Substitutions in a minibinder designed against MarA

The starting design was an 85-residue minibinder modelled against a mostly helical surface of the multiple antibiotic resistance protein MarA, from Bacillota. Nothing was measured in the laboratory: all structures and outcomes were computed.

Target sequence: MEWNERLQLIIDYAEDHLQRKQGPMDQQEVTELAGCSFDSFQKVFFYMNGISFSAYIRSRKLTLAGYDLKSTDKRVVDISYQYGYDSPTSFTKAFRKFHGMTPKEARSGDRQLRVVPKMQVV

Starting binder sequence: SEEARELRKSFRESKALADKYPGSTVTVEIAGEGIKLTAHEFLLVLGAAEDAYLKLAKKGSPQAAYYSEKFKKFAREGKEQLKAQ

The binder's second helix lay along the site, placing E41 against target S40 and K43, L44 against target C36, V45 against target V44 and Y47, and A48 against target W3 and M48. Further along, binder D51 hydrogen-bonded to the backbone of target W3, and binder L56 reached target V122. Two binder strands covered target K43, F46 and Y47, while the third helix met target Y47 and M48. Each variant was made from, and compared with, the best design up to that point, called the reference.

1. A31V, L37Y and V45W together rendered the binder far less sticky toward the target in the prediction. The original residues, in a loop, the second strand and the second helix, had rested on target F46, K43, and V44 with Y47, respectively. The variant could not be placed reliably. All three side chains grew, so crowding was plausible, but none could be singled out.

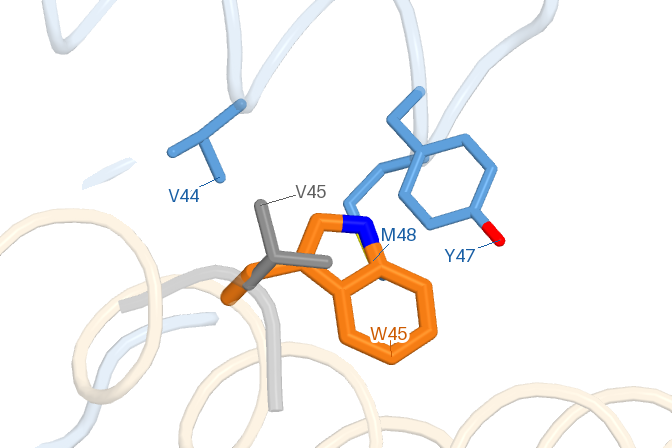
Binder V45W with target V44, Y47 and M48, showing the old side chain in gray, the new one in orange and target residues in blue. Each close-up shows one of several predicted models, with close polar atoms joined by dashes; the description keeps to bonds found in a majority of the models.

2. The predicted effect of A48L, A52L and K70E was much weaker binding. Binder A48 had sat against target W3 and M48, binder A52 had grazed target N4, M48 and V122, and binder K70, in the third helix, had hydrogen-bonded to target Y47. No dependable arrangement emerged. The leucines may have needed more room than the second helix had, although the charge reversal could also have contributed.

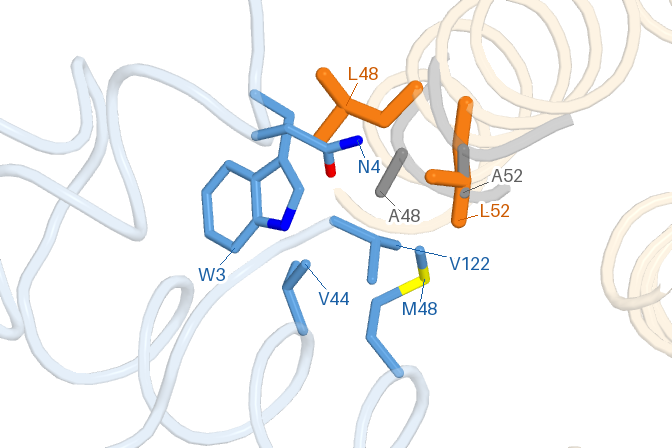
Binder A48L and A52L with target W3, N4, V44, M48 and V122.

3. Put briefly, the prediction for E41K was far worse. This second-helix glutamate had formed a hydrogen bond with target S40 and a salt bridge with target K43, despite lying near the acidic target D39. With lysine, the binder's position became uncertain, perhaps because attraction to target K43 had turned into repulsion.

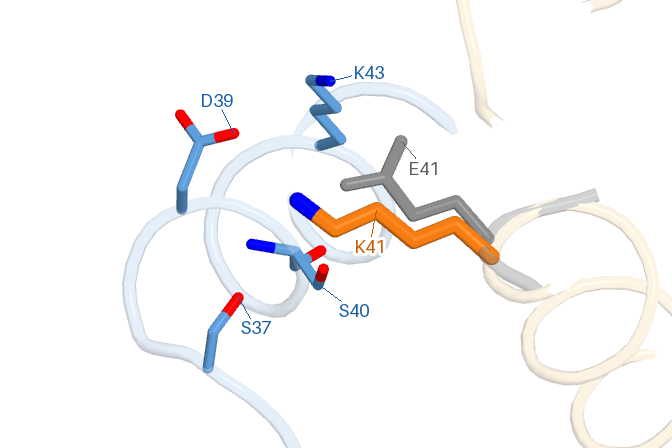
Binder E41K, laid onto the earlier design's pose, with target S37, D39, S40 and K43.

4. Compared with the reference, the binder carrying K36P showed a gain in predicted affinity. This second-strand position made a backbone hydrogen bond to target K43 both before and after, so the contacts did not explain the gain. Proline restricts backbone motion and may have steadied a suitable local shape. The substitution was carried forward.

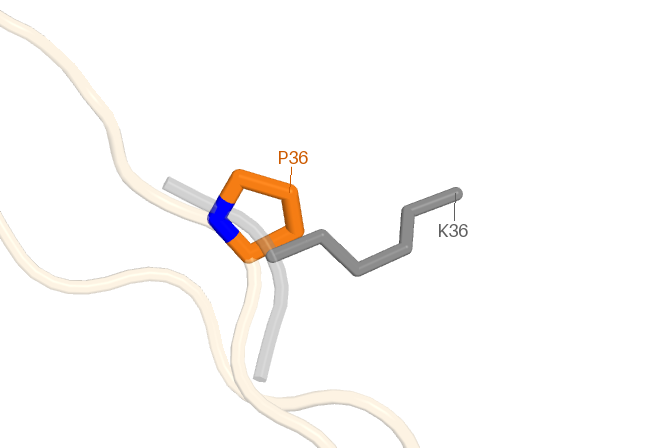
Binder K36P, with no target residue near enough to be drawn.

5. L44W made the binder much less adherent to the target in the model. The leucine, in the second helix, had fitted against target C36 and V44, whereas the tryptophan variant found no well-defined placement. A broad, rigid ring probably suited this space poorly, even though it was also hydrophobic.

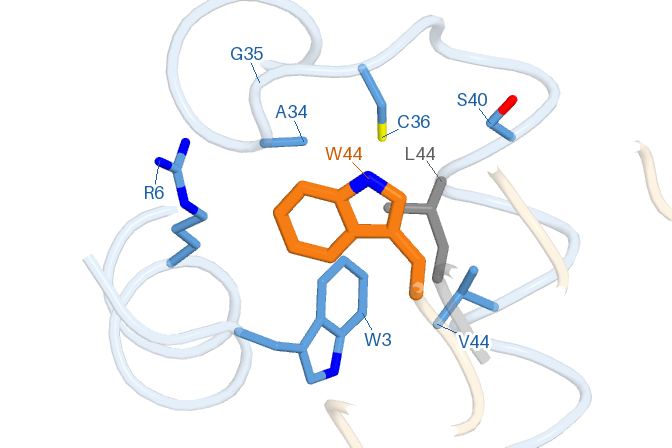
Binder L44W with target W3, R6, A34, G35, C36, S40 and V44.

6. The expected effect of A48F was that binding became far weaker. Alanine had tucked against target W3 and M48, and phenylalanine left no trustworthy model of the complex. Made alone, this substitution suggested that the second helix approached the target too closely here to admit an aromatic ring.

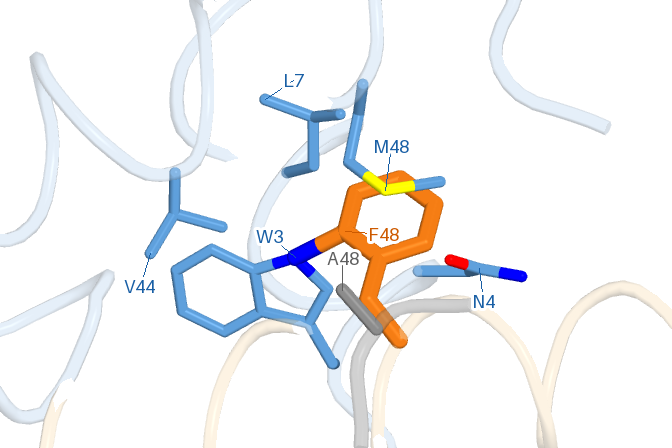
Binder A48F with target W3, N4, L7, V44 and M48.

7. In a word, the computed outcome of I30T was better. Threonine, in the first strand, lay against target F46 and Y47 as isoleucine had. Around it, binder V28 and I35 gained backbone hydrogen bonds to target Y47, and binder L37 gained contact with that tyrosine, while binder K70 lost its packing and its own backbone's hydrogen bond there. The smaller, still β-branched side chain may have let the tyrosine settle toward the strands. I30T joined K36P in the reference.

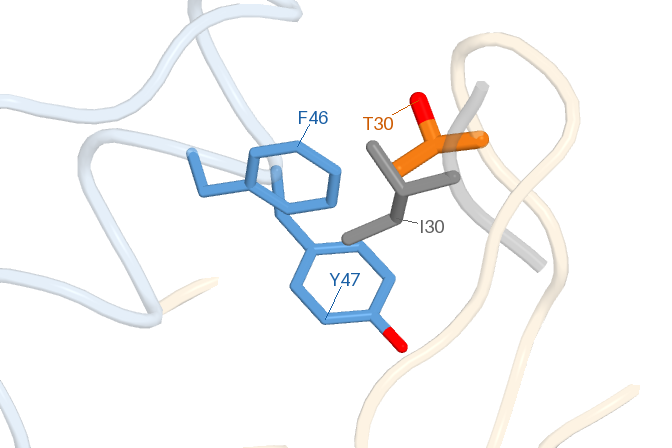
Binder I30T with target F46 and Y47.

8. Relative to the updated reference, the binder carrying L44W showed a large loss of predicted affinity. This time the tryptophan could be placed, touching target W3 and C36 instead of C36 and V44. Binder A48 gained a backbone hydrogen bond to target N4, but binder D51 lost packing and a hydrogen bond there, and binder A49 left target M48. The ring apparently disturbed the seating of the helix.

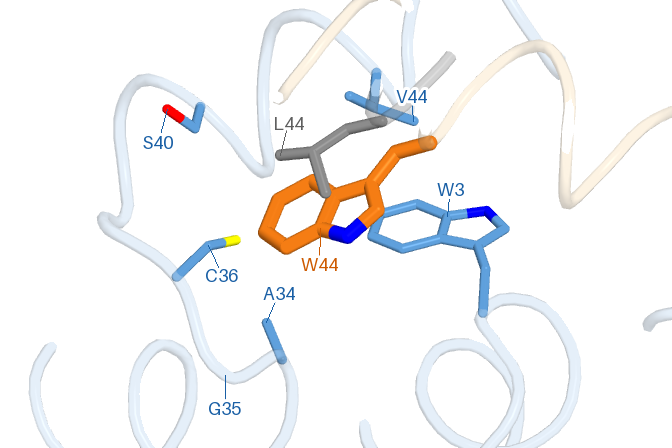
Binder L44W with target W3, A34, G35, C36, S40 and V44.

9. L56W was predicted to leave the binder less sticky toward the target. Either side chain at this second-helix position rested on target V122, and in the variant binder K55 did too. However, binder D51 lost its hydrogen bonds and packing with target N4, suggesting that added bulk cost interactions elsewhere along the helix.

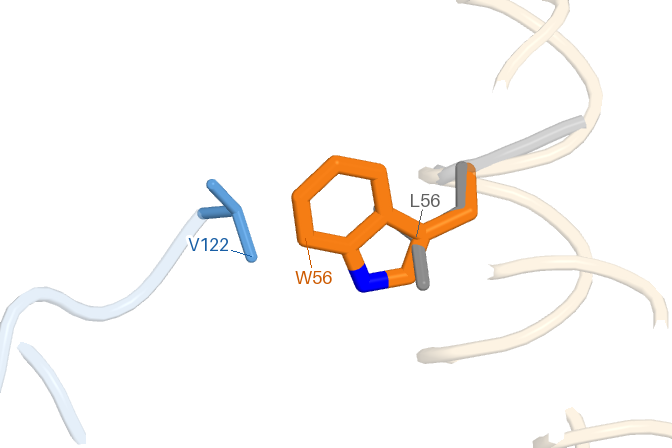
Binder L56W with target V122.

10. With E6R, modelled binding became neither appreciably stronger nor weaker. Neither residue at this first-helix position kept up any contact with the target, which probably explained why a charge reversal mattered so little. The substitution was not retained.

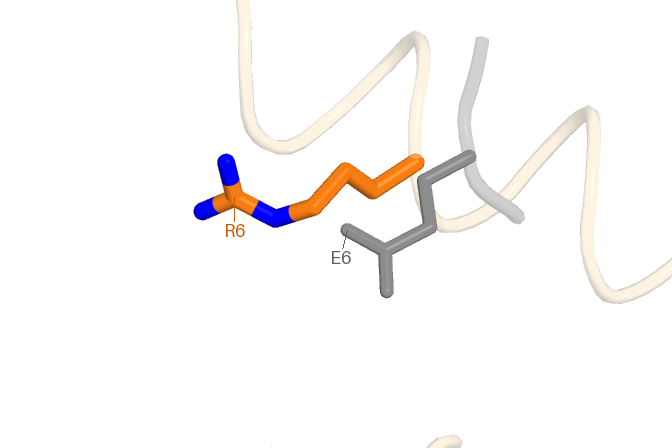
Binder E6R, with no target residue near enough to be drawn.

11. In short, L44E, A48L and D51V together were predicted to be far worse. Binder E44 only brushed target V44, where leucine had engaged target C36 and V44. Binder L48 still met target W3 and M48, but binder V51 lacked aspartate's hydrogen bonds to target W3 and N4. Target M48 also exchanged binder A49 and Y67 for F71. Lost hydrophobic packing, lost hydrogen bonds and crowding were all possible causes that this variant could not separate.

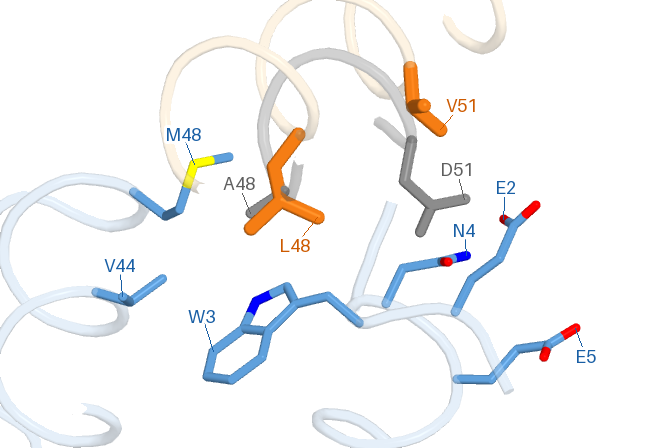
Binder A48L and D51V with target E2, W3, N4, E5, V44 and M48.

12. Against the reference, the binder carrying K70M showed essentially no change in computed affinity. Methionine gave up lysine's hydrogen bond to the backbone of target Y47, leaning on that residue instead while staying against target M48. Binder T30 and A49 lost contact with target F46 and M48, respectively. Gains and losses may have cancelled, and lysine was kept.

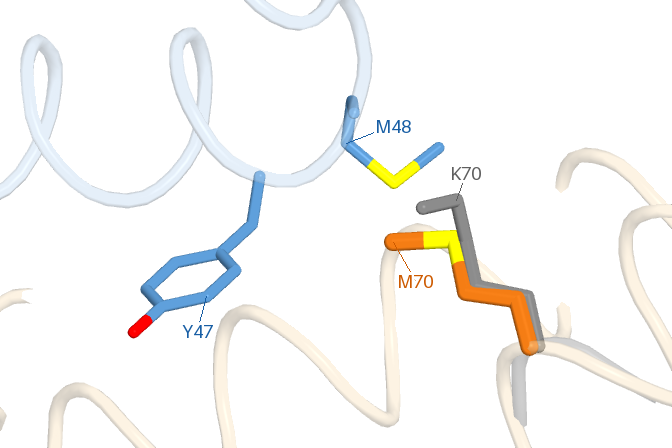
Binder K70M with target Y47 and M48.

13. V28T left the binder about as sticky as before in the prediction. This first-strand position kept its backbone hydrogen bond to target Y47. Such a bond needs no particular side chain, and threonine resembles valine in shape, which could account for the tolerance. The reference was unchanged.

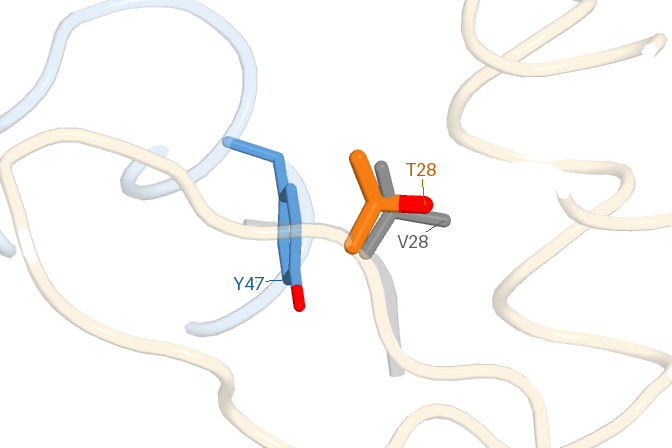
Binder V28T with target Y47.

14. The predicted effect of T27S, I35E and L37M was weaker binding. In the second strand, binder I35 had lain against target K43, F46 and Y47, whereas glutamate only skimmed target K43. Binder M37 kept target K43 but lost Y47, and binder S27 lacked threonine's faint contact with that tyrosine. Binder V28 also lost its hydrogen bond to it, although binder K70 gained packing there. Poorer cover of the target's aromatic patch was a likely cause, with no single substitution isolated.

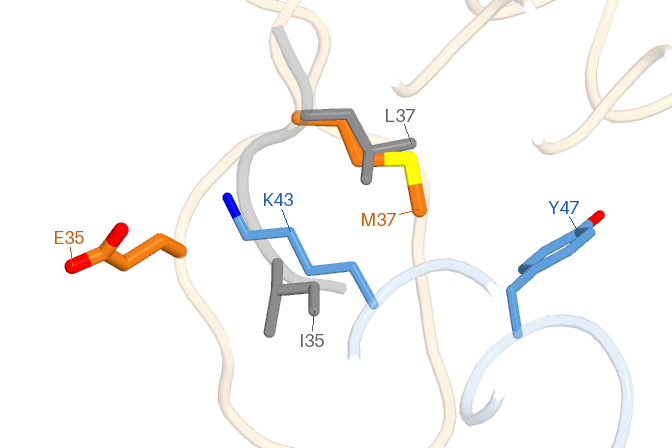
Binder I35E and L37M with target K43 and Y47, the old binder laid onto the new pose.

15. Summed up in a word, the prediction for E33Q, E41D and F74S was better. Binder Q33, in the second strand, settled on target F46, which glutamate had hardly reached. The shorter binder D41 lost packing on target K43 but kept the salt bridge, along with the hydrogen bond to target S40. Binder S74, in the third helix, still touched target Y47 and added a hydrogen bond that phenylalanine's ring could not make. Backbone hydrogen bonding to that tyrosine shifted from binder V28 and I35 to K70, and binder V28 and K70 gained packing on it. A better fit around the tyrosine may have contributed, but the effects were not separated. All three substitutions were carried forward.

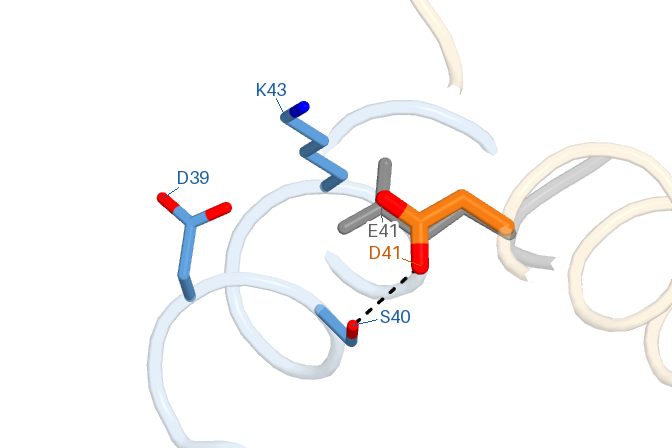
Binder E41D with target D39, S40 and K43.

16. Compared with the new reference, the binder carrying Q33E showed about the same predicted affinity. The restored glutamate lay on target F46 just as glutamine had. This reversal suggested that the preceding gain came mainly from E41D, F74S or both. Glutamine stayed in the reference.

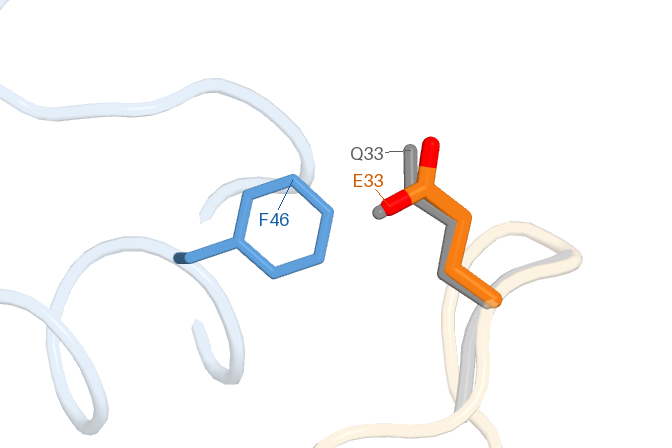
Binder Q33E with target F46.

17. I35L made the modelled binder neither noticeably more nor less adherent. Leucine preserved the hydrophobic contact with target F46 and Y47, which apparently sufficed. Binder D41 lost its salt bridge to target K43 without evident cost, so that pairing seemed dispensable in this setting. Isoleucine was kept.

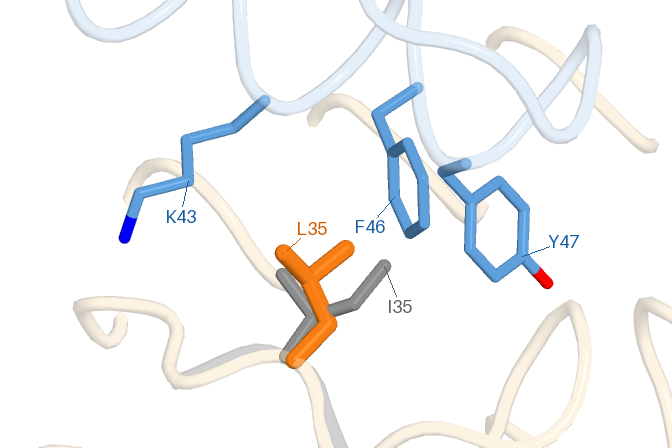
Binder I35L with target K43, F46 and Y47.

18. The expected consequence of D41R was that binding weakened. Arginine kept the hydrogen bond to target S40 and formed a salt bridge with target D39 in place of K43, relieving a close approach of like charges. However, binder L44 lost contact with target C36. The long, positive side chain may have unsettled the neighbouring helix packing or been disfavored near target K43, consistent with the result for lysine.

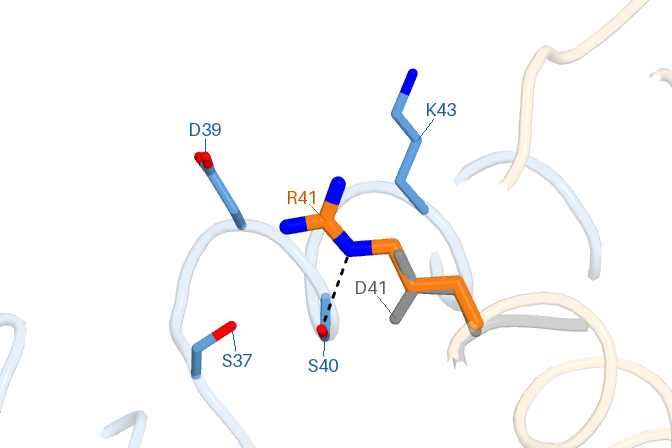
Binder D41R with target S37, D39, S40 and K43.

The best design overall was variant 15, which carried I30T, E33Q, K36P, E41D and F74S. It was predicted to be far better than the starting design, and its interface was modelled with confidence.

Final binder sequence: SEEARELRKSFRESKALADKYPGSTVTVETAGQGIPLTAHDFLLVLGAAEDAYLKLAKKGSPQAAYYSEKFKKSAREGKEQLKAQ

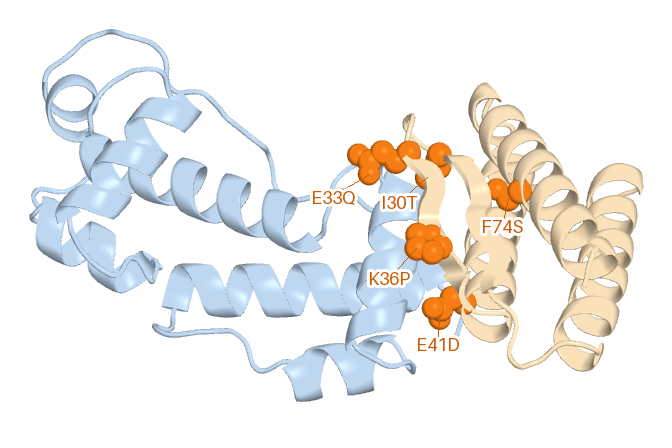
The whole final complex, with the target in pale blue, the binder in pale orange and side chains that differ from the start as orange spheres.

The predictions favored a binder that enclosed target F46 and Y47 with its strands and third helix. This meant threonine rather than isoleucine at binder position 30, an aliphatic residue such as isoleucine or leucine at 35, and proline at 36. Serine at 74 offered target Y47 a hydrogen bond, although it was never tested apart from aspartate at 41. Along the binder's second helix, the predictions favored an acidic residue at 41 beside target S40 and K43, leucine at 44 against target C36 and V44, and alanine at 48 against target W3 and M48. Binder L37, V45 and D51 also carried contacts, but were changed only in combinations.

The substitutions to avoid, according to the predictions, were positive residues at binder position 41 and large aromatic rings at 44, 48 and, less severely, 56. The individual changes tried at binder positions 6, 28, 33 and 70 made little difference. Overall, the modelled target preferred compact side chains that let the second helix sit close, with hydrophobic cover and hydrogen-bond partners around its own Y47.